# Reshaping a nanobody against a pear polygalacturonase-like protein

The nanobody covers a patch of strands and loops on a polygalacturonase-like protein from the hybrid pear Pyrus ussuriensis x Pyrus communis. This surface mixes positively charged side chains with aromatic rings, aliphatic groups and accessible backbone. All structures and binding effects described here come from computation, not from measurement.

Target sequence: MMKDAIFKGGQNGLRIKSWARPSHMFVQGVQFLDVVMLNVQNPIVIDQNYCPHNLNCPASGVKVSDVLFQNIQGTSATAIAINLDCRAANPCSRITLENVSLTCNKQVAQSCCNNAIGKTSSLVHPTSCL

Starting binder sequence: QVQLQESGGGSVQAGGSLRLSCVASGSSFIFDEMDWYRQAPGKQRELVAGIEDNGVTMYGDFVKGRFTISRDNAKNTVYLQMDSLKPEDTAVYYCAAYREDSDGYLYEYWGHGTQVTVSS

The predicted pose of the binder on its target:
């Protein structure tokens, strides 16, 4: 659980990254609560395809489920403020965005999802792709 | 020079508990991820649990809620609390740590391992 955090600048705010692993692994029950973003390049990220060496990235993925992003406010340095990049073979599930407000250049930012399943509640800007 | 030192291994009866620790020395930075692997005789090494610098955890399906990974960034230490141990958990447990540099290259560091033996 991460709570009451402020991110100022930098590449990534709230990020879940999982390497393509040969083992059957899971990430579950992650909570990000009450977070402020100040000009962060990628405020909210799930990256189930993380491959730091850009070599030998196997198809198997870490299962990601039960992730909560709640009360996230502030500014993105890039247009896509929410990027949920999951695998078709093992989609991210039960991802919740609640009361999220992220802008870029004084406008509502954008969201991008691949193979992510979940819901939104309360006000969510950018408009959720969940 | 980065060195990882595991401790806390040993022998325990089935149903018992052990707490592994791994201390990293020789670094001025916080690792992006610290992991526990295990390798039983005649088997391939497998990832048991991992923890990112922001506290996000992952577990192998075989763990089934019996193990808990945690870390103390101030001490450059990662822990593995192992409860409800089974004879199948008998293995050498290895600590691994990873650092991503600004160019995206990932450096890997490994400990020497600690033996865990669970008797029936």
């Amino acid at each position: 659980m991460m709570k009451d955090a402020i991110f100022k600048g930098g590449q990534n705010g709230l990020r879940i990254k999982s390497w393509a692993r040969p083992s059957h692994m899971f990430v579950q029950g992650v909570q990000f609560l009450d977070v402020v973003m100040l000009n962060v390049q990628n405020p909210i990220v799930i990256d189930q395809n993380y491959c730091p060496h850009n070599l030998n990235c196997p198809a198997s993925g870490v299962k990601v489920s039960d992730v909560l992003f709640q009360n996230i406010q502030g500014t993105s340095a890039t247009a896509i403020a929410i990027n949920l990049d999951c695998r078709a073979a093992n989609p991210c599930s039960r991802i919740t965005l609640e009361n999220v407000s992220l802008t870029c250049n004084k406008q509502v930012a954008q969201s991008c999802c691949n193979n992510a399943i979940g819901k939104t509640s309360s006000l969510v800007h950018p408009t959720s792709c969940l | 020079q980065v060195q990882l030192q595991e401790s806390g291994g040993g022998s325990v009866q089935a149903g018992g508990s052990l707490r592994l620790s791994c201390v990293a020395s020789g670094s001025s930075f916080i690792f992006d991820e610290m992991d526990w692997y295990r390798q039983a005789p005649g088997k391939q090494r497998e990832l048991v649990a991992g923890i990112e610098d922001n506290g996000v955890t992952m577990y192998g399906d075989f763990v089934k809620g019996r193990f808990t990974i945690s870390r103390d960034n101030a001490k450059n230490t990662v822990y593995l609390q192992m409860d409800s141990l089974k004879p199948e958990d008998t293995a050498v447990y290895y600590c691994a740590a990873y650092r991503e540099d600004s160019d995206g290259y990932l450096y890997e560091y490994w400990g020497h391992g600690t033996q865990v033996t669970v008797s029936s």

Residues are numbered sequentially along each chain, not by an antibody scheme, and CDR1 to CDR3 are the binder's three variable loops. Each trial makes substitutions in the parent, the best binder so far, and is judged against it.

## Trial 1: Position 100

It would seem that tryptophan in place of Glu100 leaves predicted affinity far lower. In the parent, this CDR3 glutamate rests against the target's Tyr50. The variant cannot be placed reliably on the target, so it is unclear whether added bulk or lost charge is responsible. Glu100 stays.

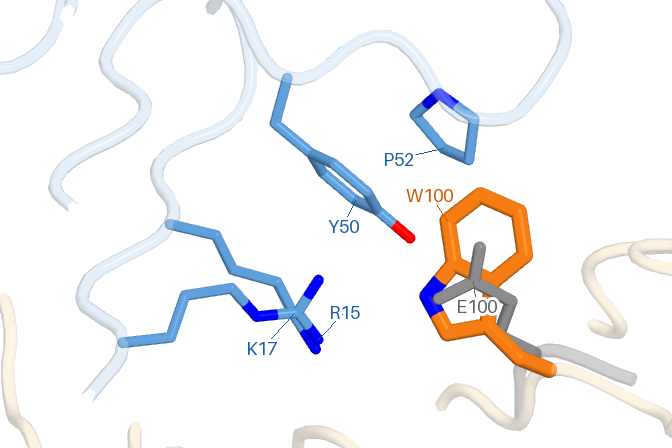
Tryptophan (orange) in place of Glu100 (gray), overlaid on the parent's pose, with target Arg15, Lys17, Tyr50 and Pro52 in blue. Here and below, any dashes link polar atoms that lie close in one sampled model; a bond that most other predictions lack is treated as absent in the text.

## Trial 2: Position 57

In the model, alanine in place of Thr57 renders the binder far stickier toward the target. Either residue at this CDR2 position only grazes target Phe26 and Val27, so the contacts do not explain the gain. A smaller side chain may let the loop settle more comfortably. Ala57 is carried forward.

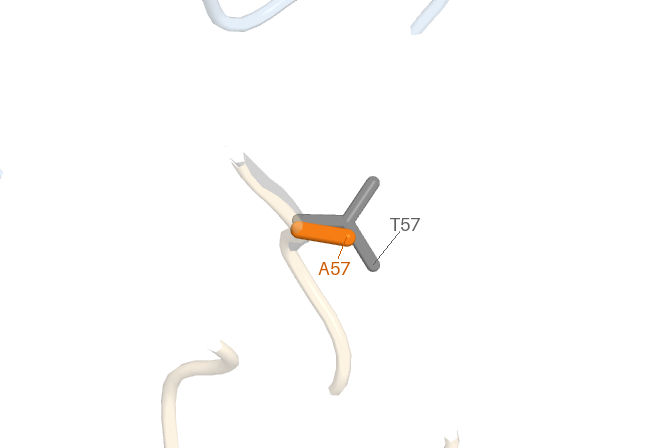
Alanine in place of Thr57, with no target residue near enough to be drawn.

## Trial 3: Position 101

With threonine in place of Asp101, predicted binding is enhanced. Neither residue keeps a steady contact with the target, so any benefit of removing this CDR3 charge is presumably indirect. Thr101 joins Ala57 in the parent.

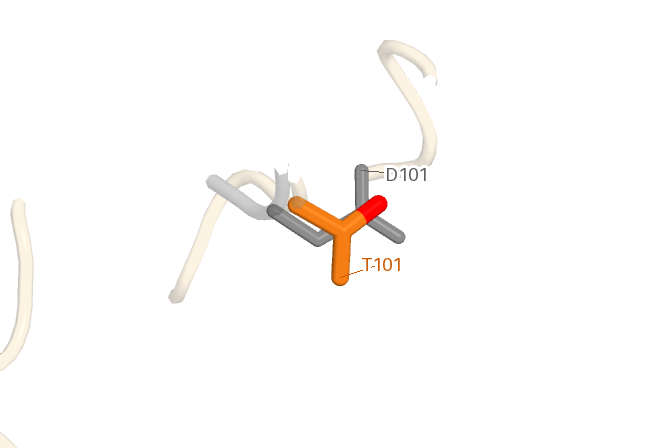
Threonine in place of Asp101, with no target residue within drawing range.

## Trial 4: Positions 28, 33 and 55

Isoleucine in place of both Ser28 and Glu33, with phenylalanine in place of Gly55, makes the binder far inferior to the parent in computed binding. Positions 28 in CDR1 and 55 in CDR2 make no lasting target contact before or after. In CDR1, position 33 trades a salt bridge with target Arg21 for packing against target Trp19, while binder Met58 gains contact with target Val27. The lost bridge is a plausible cause, though this trial cannot isolate it. The parent stands.

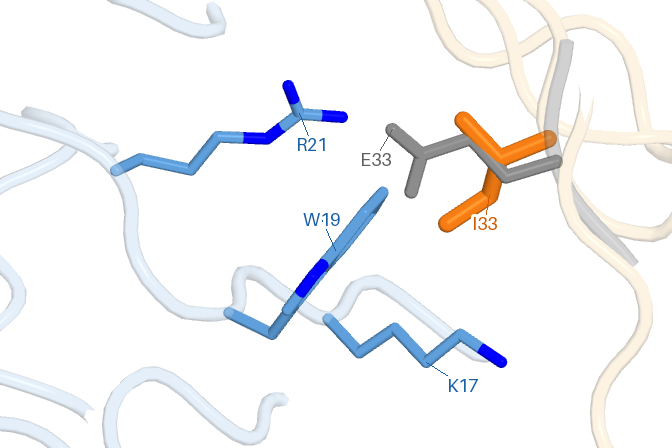
Isoleucine in place of Glu33, with target Lys17, Trp19 and Arg21.

## Trial 5: Positions 33, 57 and 59

Arginine in place of Glu33, serine in place of Ala57 and tryptophan in place of Tyr59 would seem to leave modelled affinity far lower. In CDR2, Ser57 remains peripheral, and Trp59 preserves the packing and backbone hydrogen bond with target Phe26. Binder Arg33 lies against target Trp19, no longer bridging to target Arg21.

That target arginine also loses the binder's Asp35 and Leu47 as partners, though it gains Glu108, and binder Glu52 loses its hydrogen bond to target Lys17. Reversing a charge may unsettle this whole network. None of the three is kept.

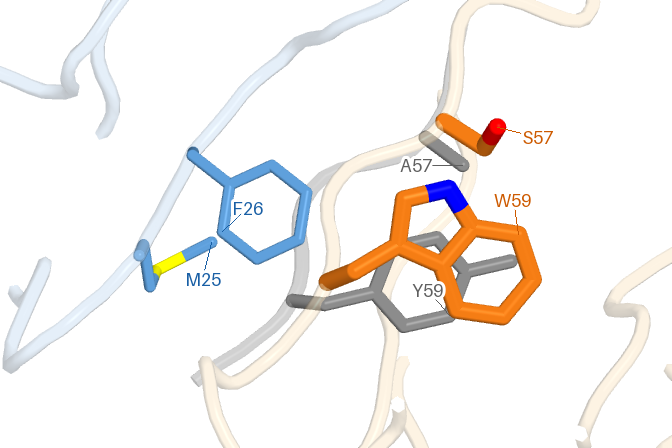
Tryptophan in place of Tyr59 and serine in place of Ala57, with target Met25 and Phe26.

## Trial 6: Position 33

As modelled, isoleucine in place of Glu33, on its own, renders the binder far less sticky. The salt bridge with target Arg21 again gives way to contact with target Trp19, and binder Val56 picks up target Val27. In this parent, the added hydrophobic contact apparently does not repay the lost charge pair. The substitution is set aside.

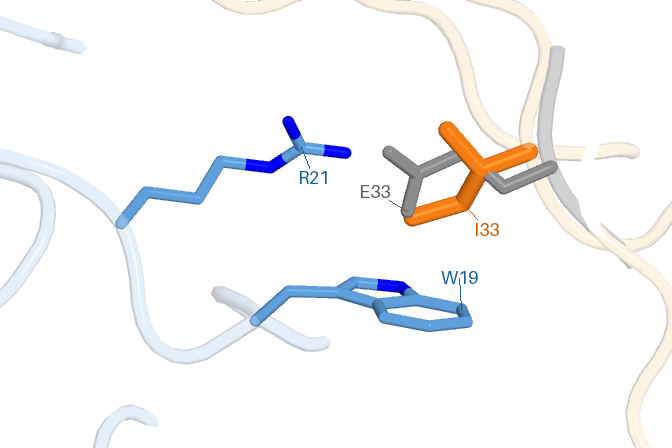
Isoleucine in place of Glu33, with target Trp19 and Arg21.

## Trial 7: Position 57

With proline in place of Ala57, computed binding is reduced. Both residues merely brush target Phe26 and Val27, so the contacts offer no explanation. Proline restricts the backbone and lacks an amide hydrogen, which may suit CDR2 less well. Ala57 stays.

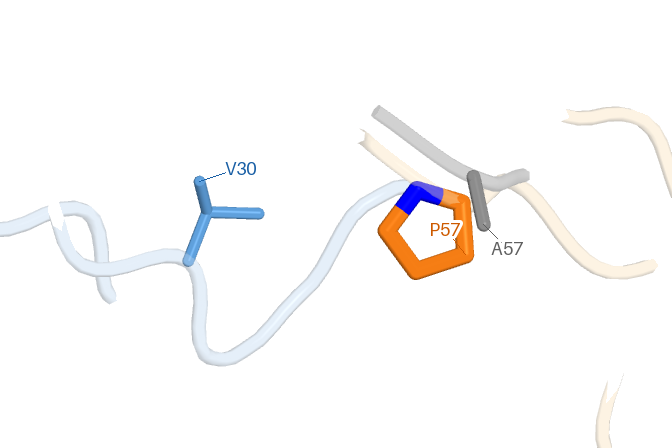
Proline in place of Ala57, with target Val30.

## Trial 8: Position 52

In terms of predicted binding, arginine in place of Glu52 makes the binder far inferior to the parent. The CDR2 glutamate lies against target Lys17 and accepts a hydrogen bond from its backbone. Arginine instead brings a positive charge close to target Arg15 and Lys17, where repulsion is likely. Glu52 is retained.

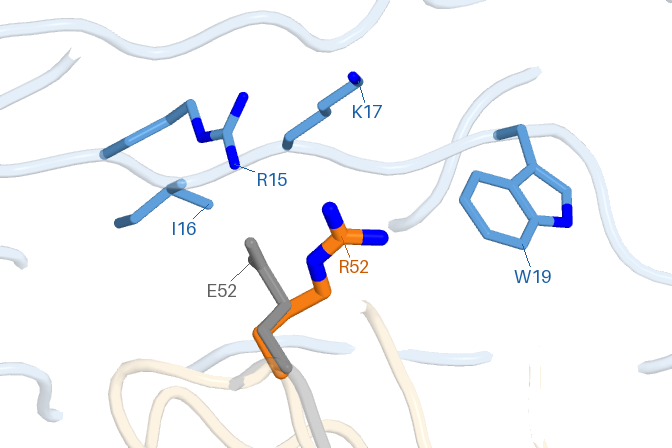
Arginine in place of Glu52, with target Arg15, Ile16, Lys17 and Trp19.

## Trial 9: Positions 33, 52 and 57

It would seem that leucine in place of Glu33, phenylalanine in place of Glu52 and glutamate in place of Ala57 leave predicted affinity far lower. Leu33 meets target Trp19, Phe52 meets target Lys17 and Trp19, and Glu57 hardly reaches the target. Gone are the salt bridge to target Arg21 and the hydrogen bond to target Lys17. Nonpolar packing seems a poor exchange here, though no single substitution can be blamed. The parent is unchanged.

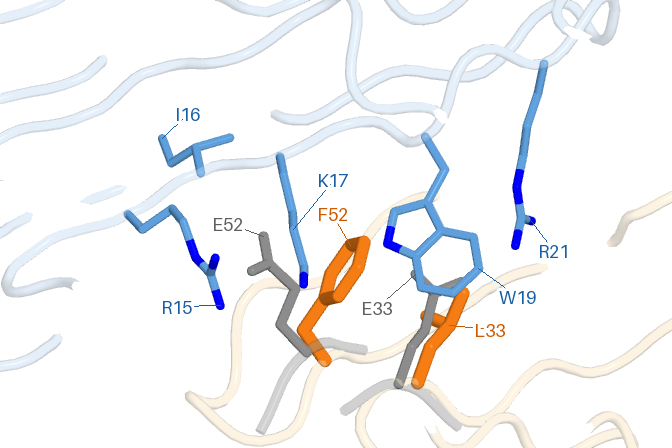
Phenylalanine in place of Glu52 and leucine in place of Glu33, with target Arg15, Ile16, Lys17, Trp19 and Arg21.

## Trial 10: Position 59

In the model, phenylalanine in place of Tyr59 renders the binder about as sticky as before. Both rings rest on target Phe26, and the hydrogen bond to that residue survives because it joins the two backbones. The tyrosine hydroxyl appears to add little. The parent keeps Tyr59.

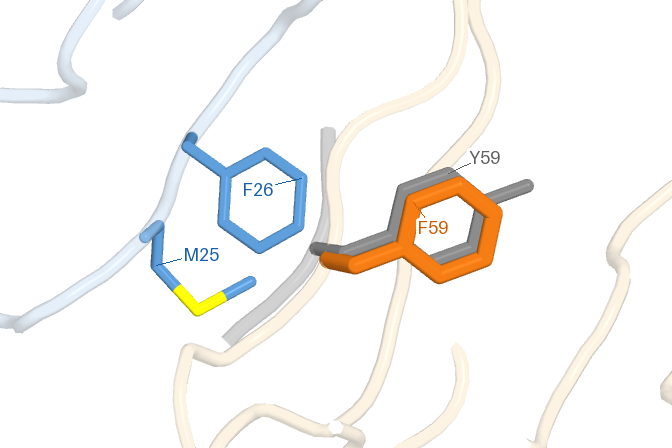
Phenylalanine in place of Tyr59, with target Met25 and Phe26.

## Trial 11: Position 106

With tryptophan in place of Leu106, predicted binding is sharply reduced. This CDR3 leucine sits against target Trp19 and Pro52, with a backbone hydrogen bond to target His53. Tryptophan keeps all of these and adds target Tyr50, so the contacts alone do not explain the loss. The larger ring may be hard to fit without strain. Leu106 stays.

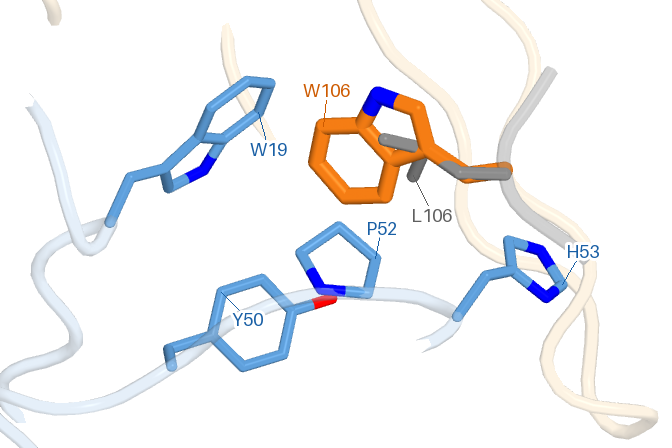
Tryptophan in place of Leu106, with target Trp19, Tyr50, Pro52 and His53.

## Trial 12: Position 98

Glutamate in place of Tyr98 is expected to make the binder far inferior to the parent at holding the target. This CDR3 position exchanges packing against target Trp19 for a salt bridge with target Arg21. Binder Glu33 gains polar contacts with target Lys17 and Trp19, and binder Glu100 reaches target Pro52. Losing the ring, or adding an acid near the binder's Glu33 and Asp35, may outweigh those gains. The parent stands.

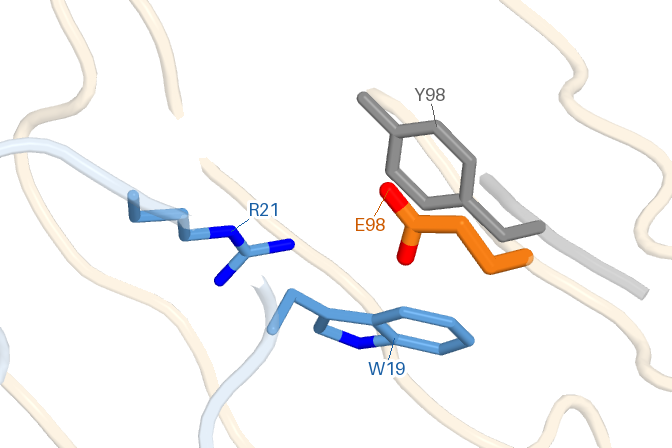
Glutamate in place of Tyr98, with target Trp19 and Arg21.

## Trial 13: Position 52

It would seem that aspartate in place of Glu52 leaves computed affinity lower. The charge is preserved, but the shorter side chain loses the hydrogen bond and packing with target Lys17 and only skims target Arg15. New contacts from binder Asn54 to target Met2 and binder Gly104 to target His53 do not make up the difference. Reach apparently matters as well as charge, and Glu52 stays.

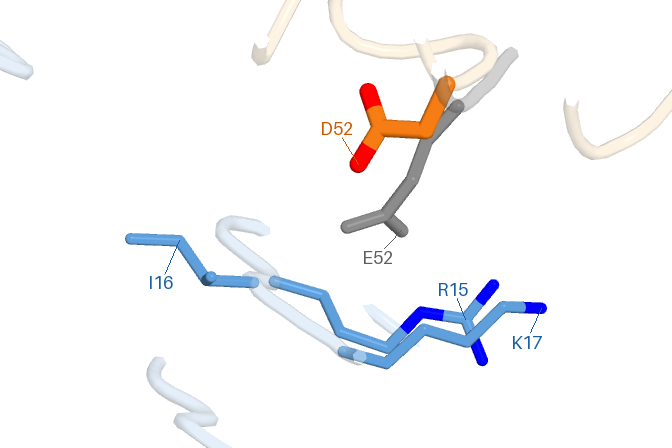
Aspartate in place of Glu52, with target Arg15, Ile16 and Lys17.

## Trial 14: Positions 33, 57 and 98

As modelled, arginine in place of Glu33, proline in place of Ala57 and phenylalanine in place of Tyr98 render the binder far less sticky. Arg33 and Phe98 both touch target Trp19, Pro57 stays peripheral, and binder Met58 gains target Ser18, Val27 and Val62. As in trial 5, positions 33 and 35 lose their bridges to target Arg21, and Glu52 loses its hydrogen bond to target Lys17. The recurrence casts suspicion on Arg33, although proline alone is also unfavorable. The variant is dropped.

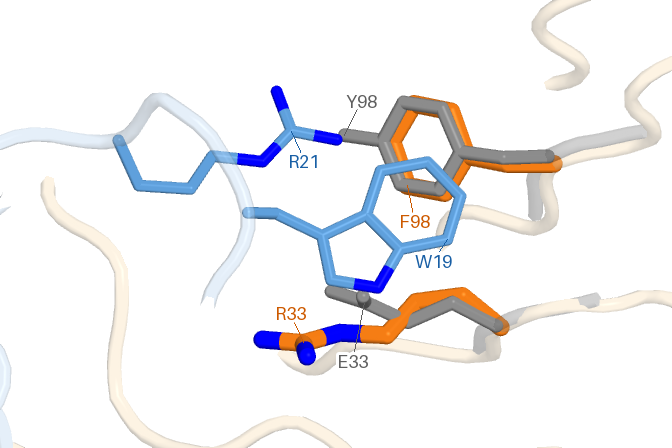
Arginine in place of Glu33 and phenylalanine in place of Tyr98, with target Trp19 and Arg21.

## Trial 15: Position 57

With phenylalanine in place of Ala57, predicted binding is greatly reduced. Alanine scarcely meets the target, and the variant yields no trustworthy bound arrangement to inspect. Alongside threonine and proline, the result suggests that this position prefers a small residue with an ordinary backbone. Ala57 remains.

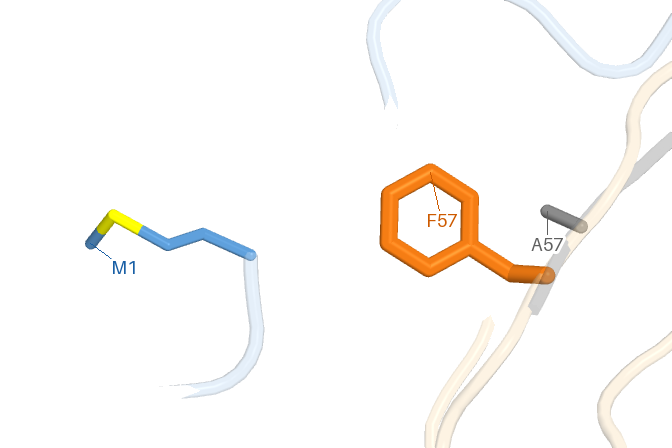
Phenylalanine in place of Ala57, with target Met1.

## Trial 16: Positions 33, 98 and 99

In terms of predicted binding, isoleucine in place of Glu33, phenylalanine in place of Tyr98 and tyrosine in place of Arg99 make the binder superior to the parent. Ile33 again trades the bridge with target Arg21 for target Trp19. Phe98 leaves that tryptophan and just grazes the arginine, while position 99 in CDR3 has no steady target contact either way.

The binder's Asp32 and Glu52 now also gather against target Trp19, with Glu52 adding a hydrogen bond. Binder Met58 lets go of target Met25, and binder Leu106 of target Pro52. Since Ile33 alone fares much worse, the gain seems to depend on its companions, perhaps through repacking around the tryptophan. All three are carried forward.

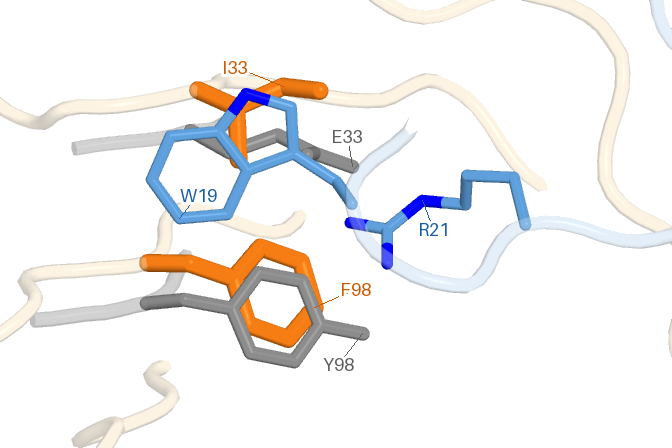
Isoleucine in place of Glu33 and phenylalanine in place of Tyr98, with target Trp19 and Arg21.

## Trial 17: Positions 35, 54 and 106

Glutamine in place of Asp35, aspartate in place of Asn54 and tyrosine in place of Leu106 would seem to leave modelled affinity far lower. In the parent, Asp35 in CDR1 pairs with target Arg21, Asn54 in CDR2 hydrogen-bonds to the backbone of target Arg15, and Leu106 touches target Trp19. The variant has no dependable placement, so the loss could stem from any of them. None is kept.

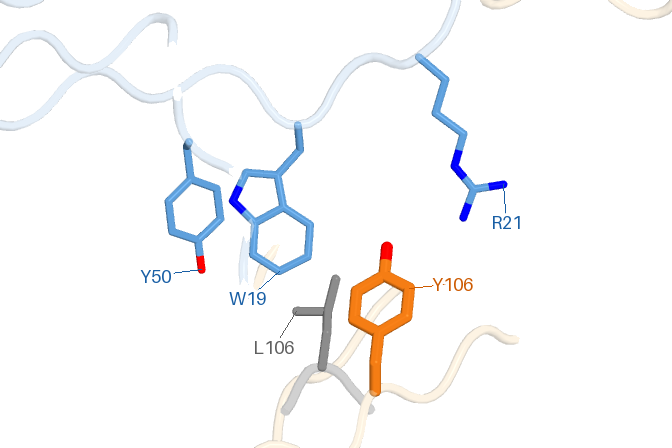
Tyrosine in place of Leu106, with target Trp19, Arg21 and Tyr50.

## Trial 18: Position 56

In the model, isoleucine in place of Val56 renders the binder far less sticky. The CDR2 valine nestles against target Ile16, Val27 and Val30, whereas isoleucine meets target Ile16 and Phe32. Binder Glu52 also loses its packing with target Trp19, binder Met58 its contact with target Val27, and binder Glu100 its salt bridge with target Lys17. One extra carbon may be enough to shift a close fit. Val56 stays.

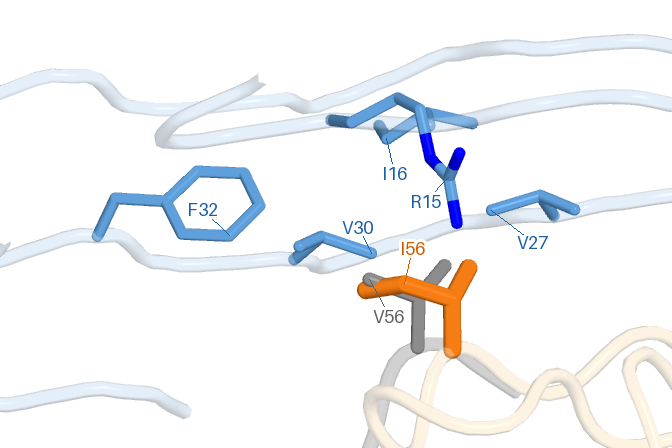
Isoleucine in place of Val56, with target Arg15, Ile16, Val27, Val30 and Phe32.

## What this target wants from a binder

The best design comes from trial 16. It carries Ile33, Ala57, Phe98, Tyr99 and Thr101, and is predicted to bind far better than the start, with a confidently modelled interface.

Final binder sequence: QVQLQESGGGSVQAGGSLRLSCVASGSSFIFDIMDWYRQAPGKQRELVAGIEDNGVAMYGDFVKGRFTISRDNAKNTVYLQMDSLKPEDTAVYYCAAFYETSDGYLYEYWGHGTQVTVSS

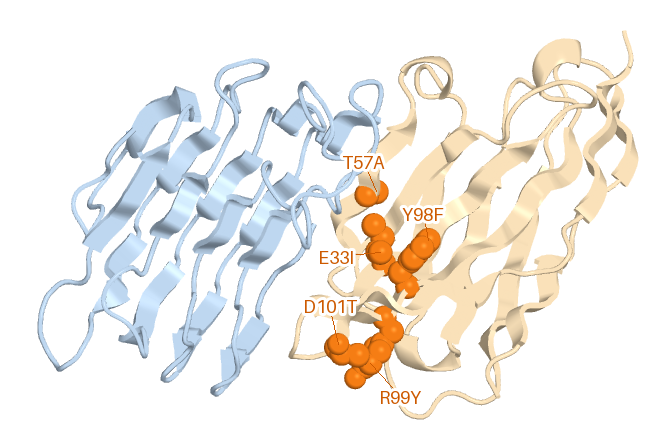
The final complex, with the target pale blue, the binder pale orange and side chains that differ from the start as orange spheres.

The predictions favor acids facing the target's positive charges: binder Asp35 with target Arg21, binder Glu52 and Asp53 with target Arg15, and binder Glu100 with target Lys17. Position 52 appears to need glutamate's full length. The binder's Asn54, Tyr59 and framework Asp61 add hydrogen bonds to the target backbone, and phenylalanine serves about equally at 59.

They also favor moderately sized hydrophobic side chains. Binder Leu47, Val56 and Met58 cover the target's strands, while binder Ile33 and Leu106 join Asp32, Glu52 and Glu100 around target Trp19. Isoleucine at 33 is favored only in the combination with Phe98 and Tyr99, and otherwise glutamate does better. Away from the main contacts, alanine is preferred at 57 and threonine over aspartate at 101.

The predictions argue against arginine at binder positions 52 and probably 33, glutamate at 98, proline at 57, and extra bulk at 56, 57, 100 or 106, even where the larger residue touches more of the target.